# Reading a Binder Interface Through Its Substitutions

The target is a HIT domain-containing protein from a eukaryote; its sequence may be one domain of a longer protein.

Target sequence: MLLAGEIPSMKLTETEKLYAFLDINPLSKGHSLVIPKYHGEKLHDVPDDYLADAMVMAKKIAIATGATDYNILQVVPHVHFHVIPKPSASDEEGLVIGWPQKTGLQDELKKLCEDIKSKL

Starting binder, a minibinder of 64 residues: MSRLRRRLRDLHRRSEGYPRMHSFFGALLGILDSMGDSPDAEWVIATLIEHYRPLFDAFIRSIQ

Predicted complex (target, then binder):
Amino acid sequence: MLLAGEIPSMKLTETEKLYAFLDINPLSKGHSLVIPKYHGEKLHDVPDDYLADAMVMAKKIAIATGATDYNILQVVPHVHFHVIPKPSASDEEGLVIGWPQKTGLQDELKKLCEDIKSKL
Amino acid sequence: MSRLRRRLRDLHRRSEGYPRMHSFFGALLGILDSMGDSPDAEWVIATLIEHYRPLFDAFIRSIQ
């Protein structure tokens, strides 16, 4: 039984726009979360200034973990960013993505590229 | 004291036999201590609970 005030803190830091927290189910040592203080279901619902601050904070945390390599990942729902240090320099597998890769057809890639560019 | 803080204190107390969940609820209470019982704190806490939804739901079922 812990005494009052002895409960371990997982908080890394807090800003006006962000809260940063150590993941209790880490994929690697130092796996952290950066959470905008804004109610957004999807990334595009969160104001750009919160997102900009979040990426800067993720970088600061990654450096503080001492990792030479790391991944930054956002998954749905409830916007938050993972900072996931690479477990070791010799890890050749990397972070595994479950979606299969497909071969892009050149004509389709060109059409898609122009479509996306026209909407930026 | 907010309803969320009261609920978290109850869950924290009832999680003493579950070290990971006990530490988690303590950390959530720490967010309220740091940010106050504010909408921002509630959103951060909601985000964390949703992030760990399967673990949280399993714990809730285990203490019924």

Every structure and every outcome below is computed; nothing here has been measured at the bench.

## 1. S34Y and W43Y

What happens if two tyrosines go into the starting design, S34Y on helix 2 and W43Y on helix 3? The mutant is predicted to bind more weakly, so the starting design remains the parent sequence. The model cannot place either version on the target with confidence, so no contact accounts for the drop. W43Y keeps an aromatic ring but a smaller one, while S34Y adds bulk. With both changed together, neither can be singled out.

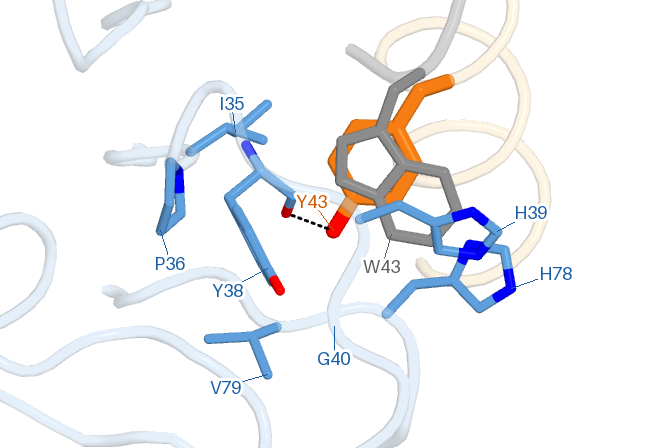
Close-up of W43Y near the target's Y38, H39, G40 and H78, with the old side chain in gray, the new one in orange and the target's residues in blue. Here and below, any dashes link polar atoms that lie close in one sampled model; the text goes by what most predictions agree on, which may be fewer bonds.

## 2. F24Y and Y52M

Can helix 2 take a more polar ring through F24Y while helix 3 gives one up through Y52M? Together the substitutions are predicted to be deleterious, and the parent sequence stays unchanged. F24Y adds a hydroxyl group; Y52M replaces a ring and its hydroxyl with a flexible, greasy chain. Neither the parent nor the mutant has a dependable placement, so the contacts cannot say which change matters.

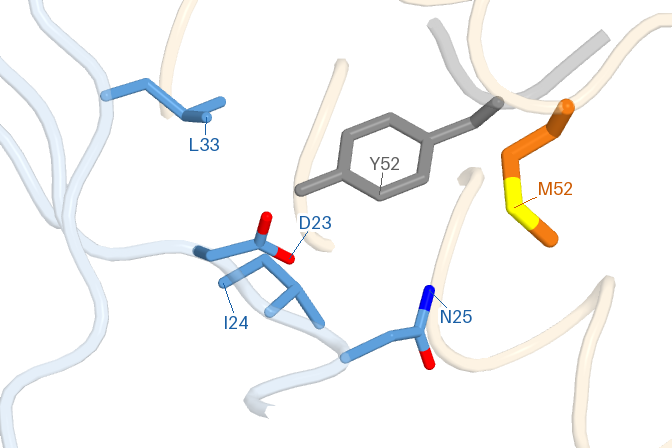
Close-up of Y52M near the target's D23, I24, N25 and L33.

## 3. L55Y

What does a single substitution late in helix 3, L55Y, do to the design? It is predicted to be neutral, and the parent sequence is kept. Leucine is purely greasy, whereas tyrosine is larger and carries a hydroxyl group. With no reliable pose before or after, there are no contacts to weigh. The result says only that this position tolerates the swap in this background.

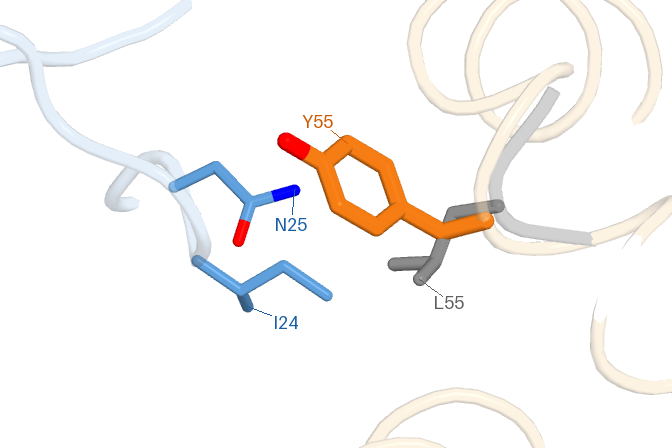
Close-up of L55Y near the target's I24 and N25.

## 4. E50D and Y52D

Suppose helix 3 receives two aspartates, E50D and Y52D: how does the mutant compare? It is predicted to bind more weakly, and the parent sequence carries on as before. E50D keeps the negative charge on a shorter side chain. Y52D is the more drastic change, trading a large ring for a small charged group, and that loss of aromatic surface may contribute. The pose remains uncertain on both sides, so this is a suspicion only.

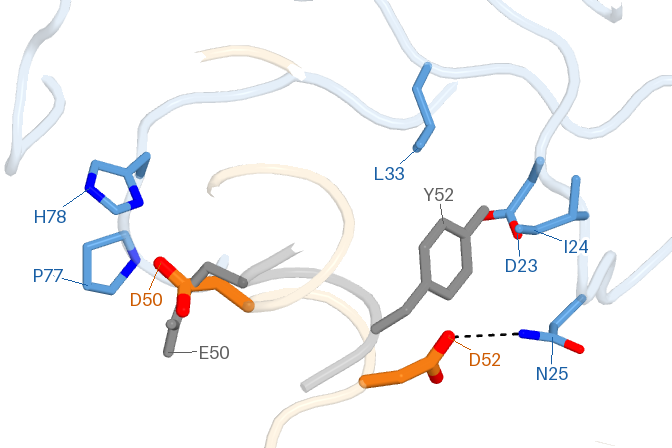
Close-up of Y52D and E50D near the target's D23, I24, N25 and H78.

## 5. P39E

What follows from replacing the proline near the start of helix 3 with glutamate, P39E? The modelled interface improves by a large margin, and P39E is carried forward into a new parent sequence. The binder now has a placement that can be read, although the new side chain does little in it: the binder's E39 only grazes the target's H39. That light touch does not explain so large a gain, and the contacts offer no better reason.

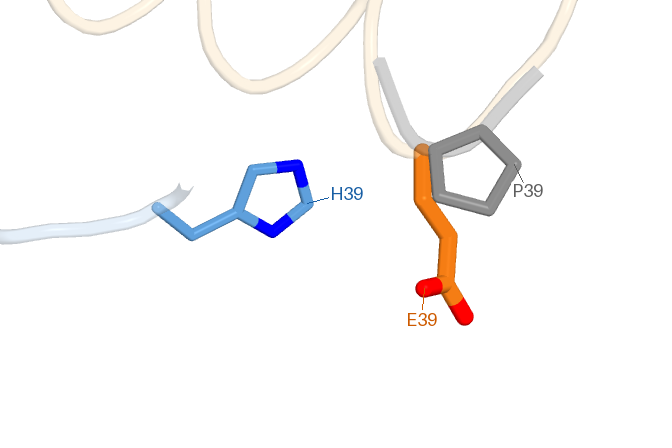
Close-up of P39E near the target's H39.

## 6. D40H and T47H

How does the new parent sequence respond to two histidines on helix 3, D40H and T47H? The mutant is predicted to bind much more weakly, and the parent sequence is retained. In the parent, D40 hydrogen-bonds to the target's H39, while T47 packs against I35, H78 and H80 and hydrogen-bonds to H78. The mutant has no trustworthy pose, so these contacts can no longer be counted on. Histidine is bulkier than threonine, which may be awkward among those neighbors, but the two changes are not separated.

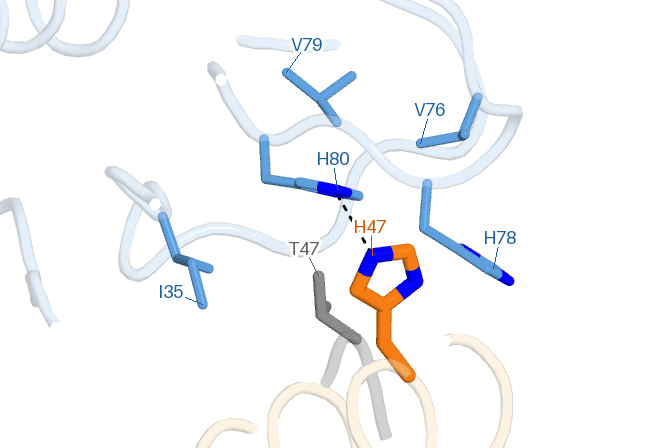
Close-up of T47H near the target's I35, H78 and H80.

## 7. S34D

Does a negative charge on helix 2, introduced by S34D alone, change the outcome? It is predicted to be neutral, so the parent sequence does not change. S34 hydrogen-bonds to the target's K11 and E14. D34 instead forms a salt bridge with K11 and a hydrogen bond to Y19, but its charge sits close to the like charge of E14. Elsewhere, the binder's A27 loses its packing on M10 and M35 its packing on E14. Attraction to K11 and repulsion from E14 may roughly cancel.

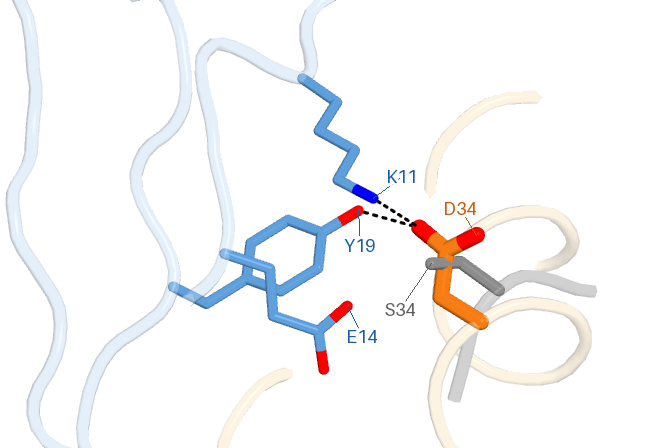
Close-up of S34D near the target's K11, E14 and Y19.

## 8. D40Q and E50Q

What if two acids on helix 3 become their uncharged relatives, D40Q and E50Q? The modelled interface deteriorates, and the parent sequence stands. D40 loses its hydrogen bond to the target's H39, and Q40 packs on K37 instead. At position 50, glutamate and glutamine both pack on H78. The binder's A27 also loses contact with M10, and T47 its hydrogen bond to H78. The missing bond to H39 is a plausible part of the cost, though the paired design leaves that unproven.

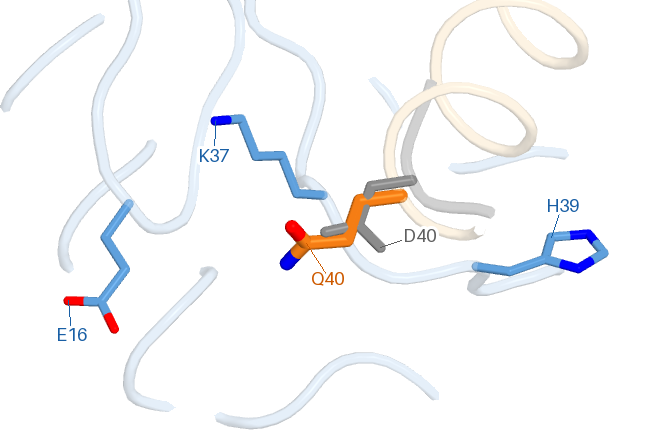
Close-up of D40Q near the target's E16, K37 and H39.

## 9. F24L

Is the ring at position 24 of helix 2 needed, or will F24L serve? The substitution is predicted to be neutral, and the parent sequence goes on with F24. Phenylalanine and leucine both pack on the target's I24, while the backbone at the binder's T47 gains a hydrogen bond to H78. Since both side chains are greasy, either can probably cover I24 well enough.

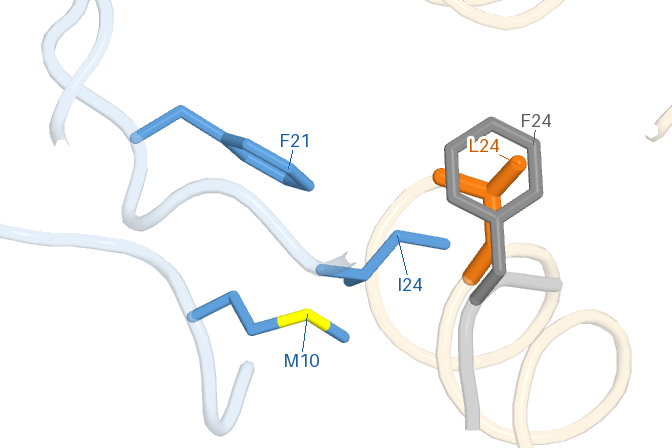
Close-up of F24L near the target's M10, F21 and I24.

## 10. I31M, S34D, W43R and Y52H

How do four substitutions fare together: I31M and S34D on helix 2, W43R and Y52H on helix 3? The mutant is predicted to bind far more weakly, and none of the four is kept. In the parent, I31 packs on the target's Y19, and S34 bonds to K11 and E14. W43 hydrogen-bonds to the backbone of Y38 and packs on H39, G40 and H78. Y52 packs on D23, I24 and N25, with hydrogen bonds to D23 and to the backbone of I24.

No reliable placement survives. S34D is neutral by itself, so suspicion falls on the other three, perhaps through the loss of two large aromatic side chains.

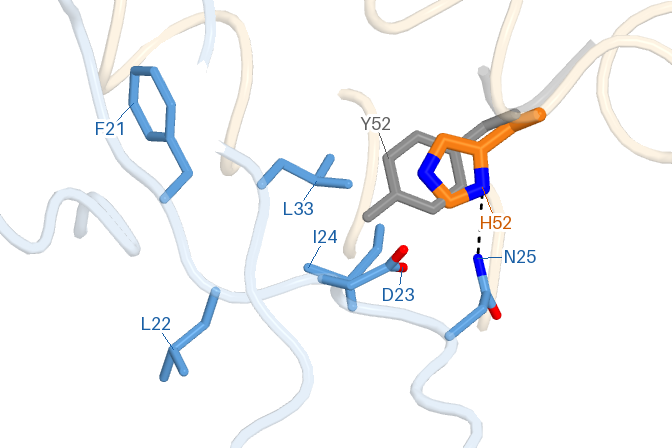
Close-up of Y52H near the target's D23, I24, N25 and L33.

## 11. D40T, W43M, T47Q and Y52I

Can helix 3 absorb D40T, W43M, T47Q and Y52I at once? This combination is predicted to be strongly deleterious, leaving the parent sequence in place. The four positions span much of the helix's contact surface: D40 bonds to the target's H39, W43 covers H39, G40 and H78, T47 reaches I35, H78 and H80, and Y52 meets D23, I24 and N25. The mutant has no pose to rely on. Methionine and isoleucine are greasy but lack aromatic rings and polar groups for hydrogen bonding, which may explain part of the loss.

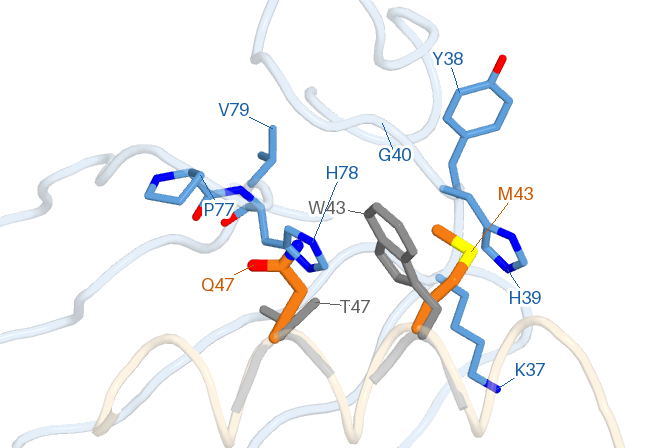
Close-up of W43M and T47Q, laid onto the earlier design's pose, near the target's Y38, H39, G40 and H78.

## 12. R20E, E50L, Y52K and L55Y

What is the combined effect of R20E on helix 2 with E50L, Y52K and L55Y on helix 3? The mutant is predicted to bind much more weakly, and the parent sequence is unchanged. In that parent, R20 hydrogen-bonds to the target's N25, E50 packs on H78, Y52 engages D23, I24 and N25, and L55 has only slight contact with I24. The mutant's placement is unreliable. Y52K removes a ring from a well-used contact site, a possible contributor, but the other changes cloud the picture.

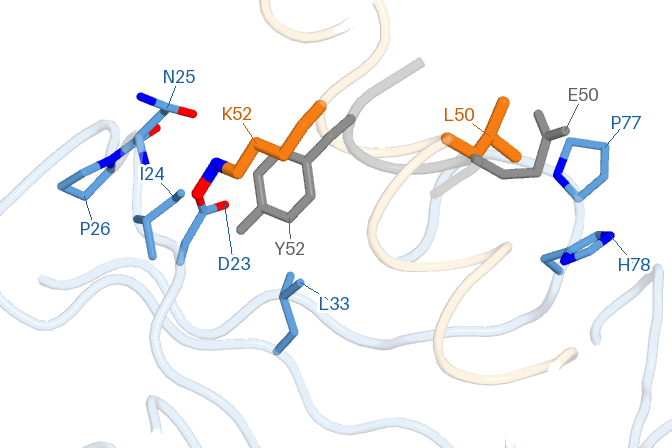
Close-up of Y52K and E50L near the target's D23, I24, N25 and H78.

## 13. R20F, G26E, A27F and I31V

Helix 2 now takes four substitutions, R20F, G26E, A27F and I31V: does it still fit the target? The modelled interface deteriorates severely, and the parent sequence is kept. Before the change, R20 bonds to the target's N25, G26 lies lightly against I7 and P8, A27 packs on M10 and F21, and I31 packs on Y19. Afterward, no placement is convincing. Large side chains at 26 and 27, where small ones sit close to the target, may crowd the helix, though no single change is isolated.

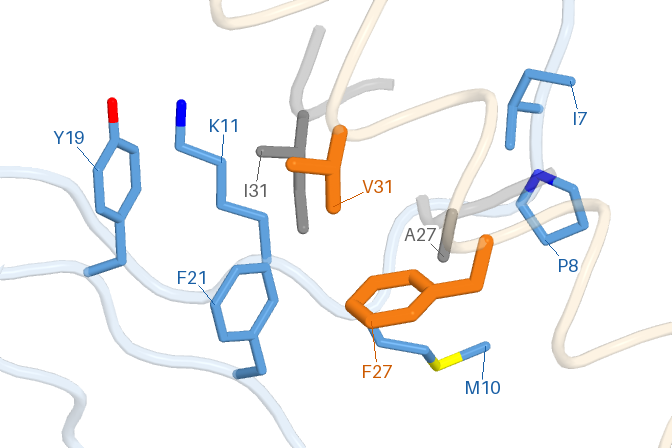
Close-up of A27F and I31V near the target's I7, M10, Y19 and F21.

## 14. A27N

What does position 27 on helix 2 make of a polar side chain when A27N is the only change? The substitution is predicted to be strongly deleterious, so A27 remains in the parent sequence. Alanine packs on the target's M10 and F21, both greasy. Asparagine is larger and polar, a likely mismatch in this background, and the model no longer finds a dependable pose.

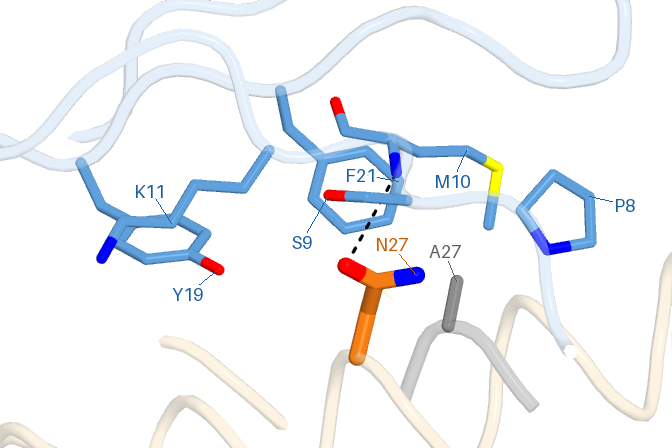
Close-up of A27N near the target's P8, M10, Y19 and F21.

## 15. R20L, F24L, A27N and A46L

How does A27N behave in the company of R20L and F24L on helix 2 and A46L on helix 3? This mutant is predicted to bind far more tightly, and all four substitutions enter the new parent sequence. L20 gives up arginine's hydrogen bond to the target's N25 but packs on I24 and N25. L24 still packs on I24, and L46, like A46, touches H78 only lightly. N27 keeps its packing on M10 and F21 and adds hydrogen bonds to the backbone of P8 and M10.

Alone, A27N is harmful and F24L neutral, so the gain depends on the combination. Added greasy surface at position 20 may help N27 find a productive setting.

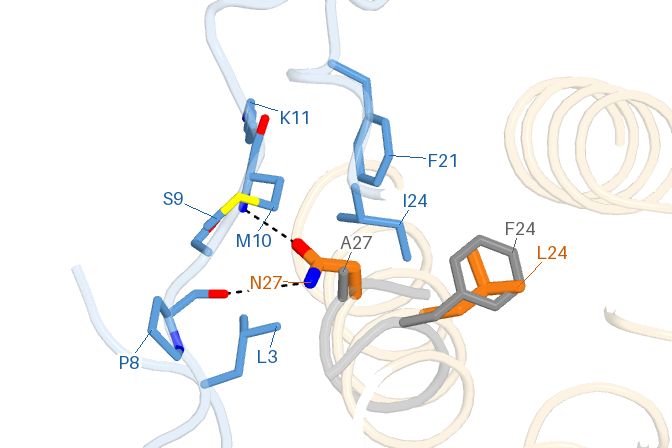
Close-up of A27N and F24L near the target's P8, M10, F21 and I24.

## 16. G26A and L55E

What comes of adding G26A on helix 2 and L55E on helix 3? The pair is predicted to be beneficial, a clear gain, and both substitutions join the parent sequence. G26 merely brushes the target's I7, whereas A26 packs on L3 and I7. At position 55, packing on N25 gives way to a hydrogen bond with it. The binder's S23 gains packing on I24, while Y52 loses its packing on I24 and N25. A small greasy group against L3 and I7 is a sensible source of benefit, but L55E may share in it.

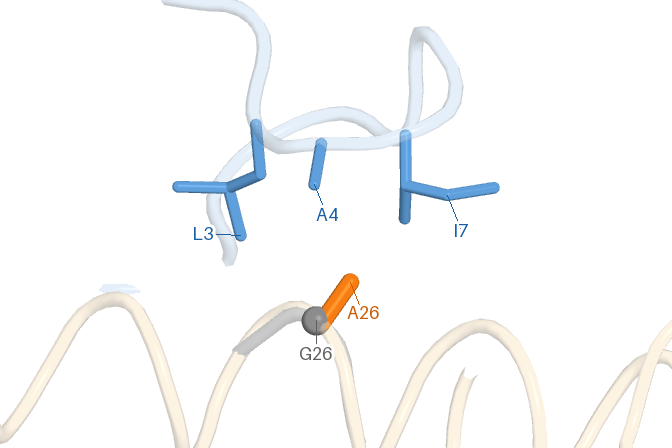
Close-up of G26A near the target's L3, A4 and I7.

## 17. L20E and M35D

Would two acids on helix 2, L20E and M35D, suit the improved parent sequence? They are predicted to be strongly deleterious together, and neither is carried forward. E20 still packs on the target's I24 but loses N25. D35 gives up packing on E14, Y19 and K37 for a hydrogen bond to Y19 and a salt bridge with K37, while its charge lies near that of E14.

Nearby, A26 and N27 lose their packing on L3, and N27 its bond to the backbone of P8. Small gains by I31 and L46 do not offset this. Repulsion between D35 and E14 may be one cost.

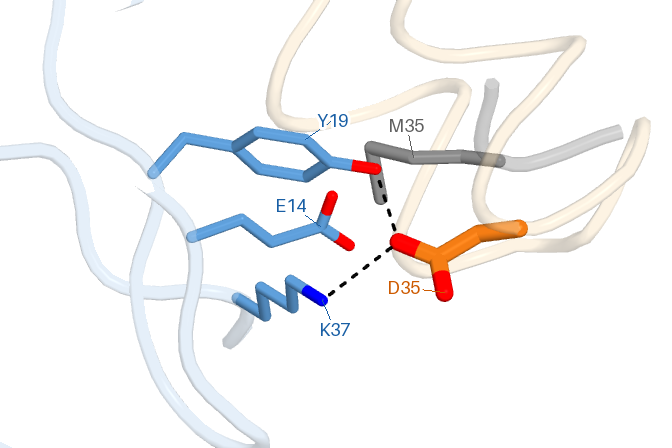
Close-up of M35D near the target's E14, Y19 and K37.

## 18. G30I and L46H

Is there room for a branched side chain on helix 2 through G30I, with L46H on helix 3? The mutant is predicted to bind far more weakly, and the parent sequence remains. G30 barely meets the target's L3, whereas I30 packs on S9. H46 gains both packing and a hydrogen bond at H78. Yet the binder's A26 and N27 lose their packing on L3. The bulk of I30 may push this part of the helix away, outweighing the new contacts.

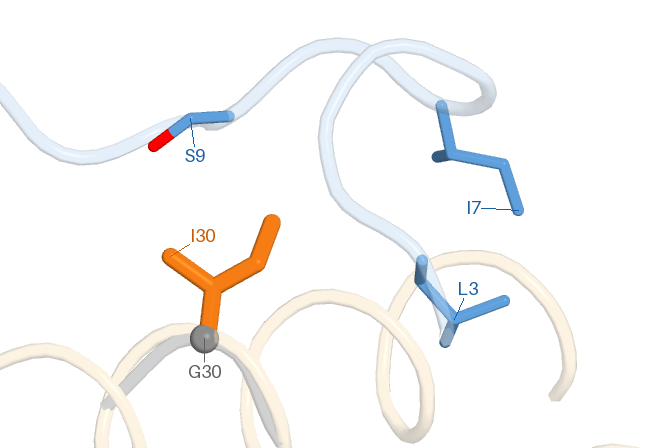
Close-up of G30I near the target's L3, I7 and S9.

## 19. L20D, A26V, M35L and D40S

How does the parent sequence take L20D, A26V and M35L on helix 2 together with D40S on helix 3? The modelled interface deteriorates greatly, and all four substitutions are dropped. In the parent, L20 packs on the target's I24 and N25, A26 on L3 and I7, and M35 on E14, Y19 and K37, while D40 packs on K37 and hydrogen-bonds to H39. No firm placement remains. L20D puts a charge where a greasy side chain covers I24, a likely penalty, but the contributions cannot be separated.

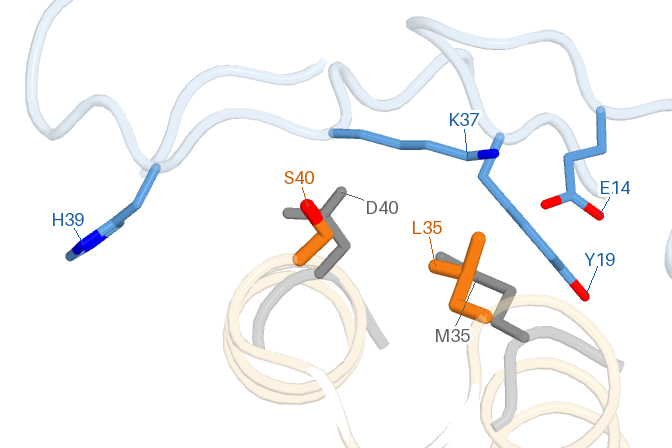
Close-up of M35L and D40S near the target's E14, Y19, K37 and H39.

The best design overall is therefore the parent sequence carrying P39E, R20L, F24L, A27N, A46L, G26A and L55E, predicted to bind far more tightly than the starting design.

Final binder sequence: MSRLRRRLRDLHRRSEGYPLMHSLFANLLGILDSMGDSEDAEWVILTLIEHYRPEFDAFIRSIQ

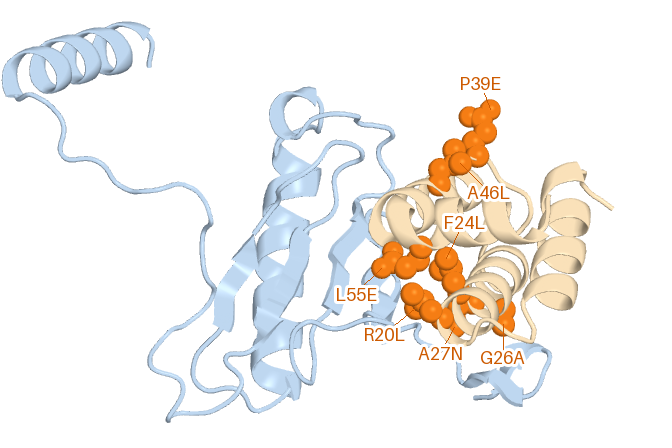
The whole final complex, with the target in pale blue, the binder in pale orange and the side chains that differ from the start shown as orange spheres.

## What this target wants from a binder

The predictions favor two helices with different jobs. Helix 2 lays mostly small or greasy side chains over the target's L3, I7, M10, F21 and I24. Leucine suits position 20, where acids appear only in failing combinations. Alanine suits 26, while valine and glutamate there belong to mutants that fail. Glycine at 30 seems worth keeping. Asparagine at 27 works only with the right partners, a reminder that a substitution's value depends on its background.

Helix 3 needs aromatic and polar side chains. W43 covers H39, G40 and H78, and Y52 bonds to D23 and the backbone of I24; every replacement tried at either position comes with a loss, though never alone. The same caution applies to D40, which reaches K37 and H39, and to T47, which fits among I35, H78 and H80. H78 and H80 belong to the histidine motif that gives the HIT family its name.

What to avoid, on this evidence, is extra bulk where helix 2 runs close to the target, acids near E14 without a compensating partner, and the loss of large rings from helix 3. P39E, tested alone, brings a large predicted gain that its contacts do not explain, so it is better kept than reasoned away.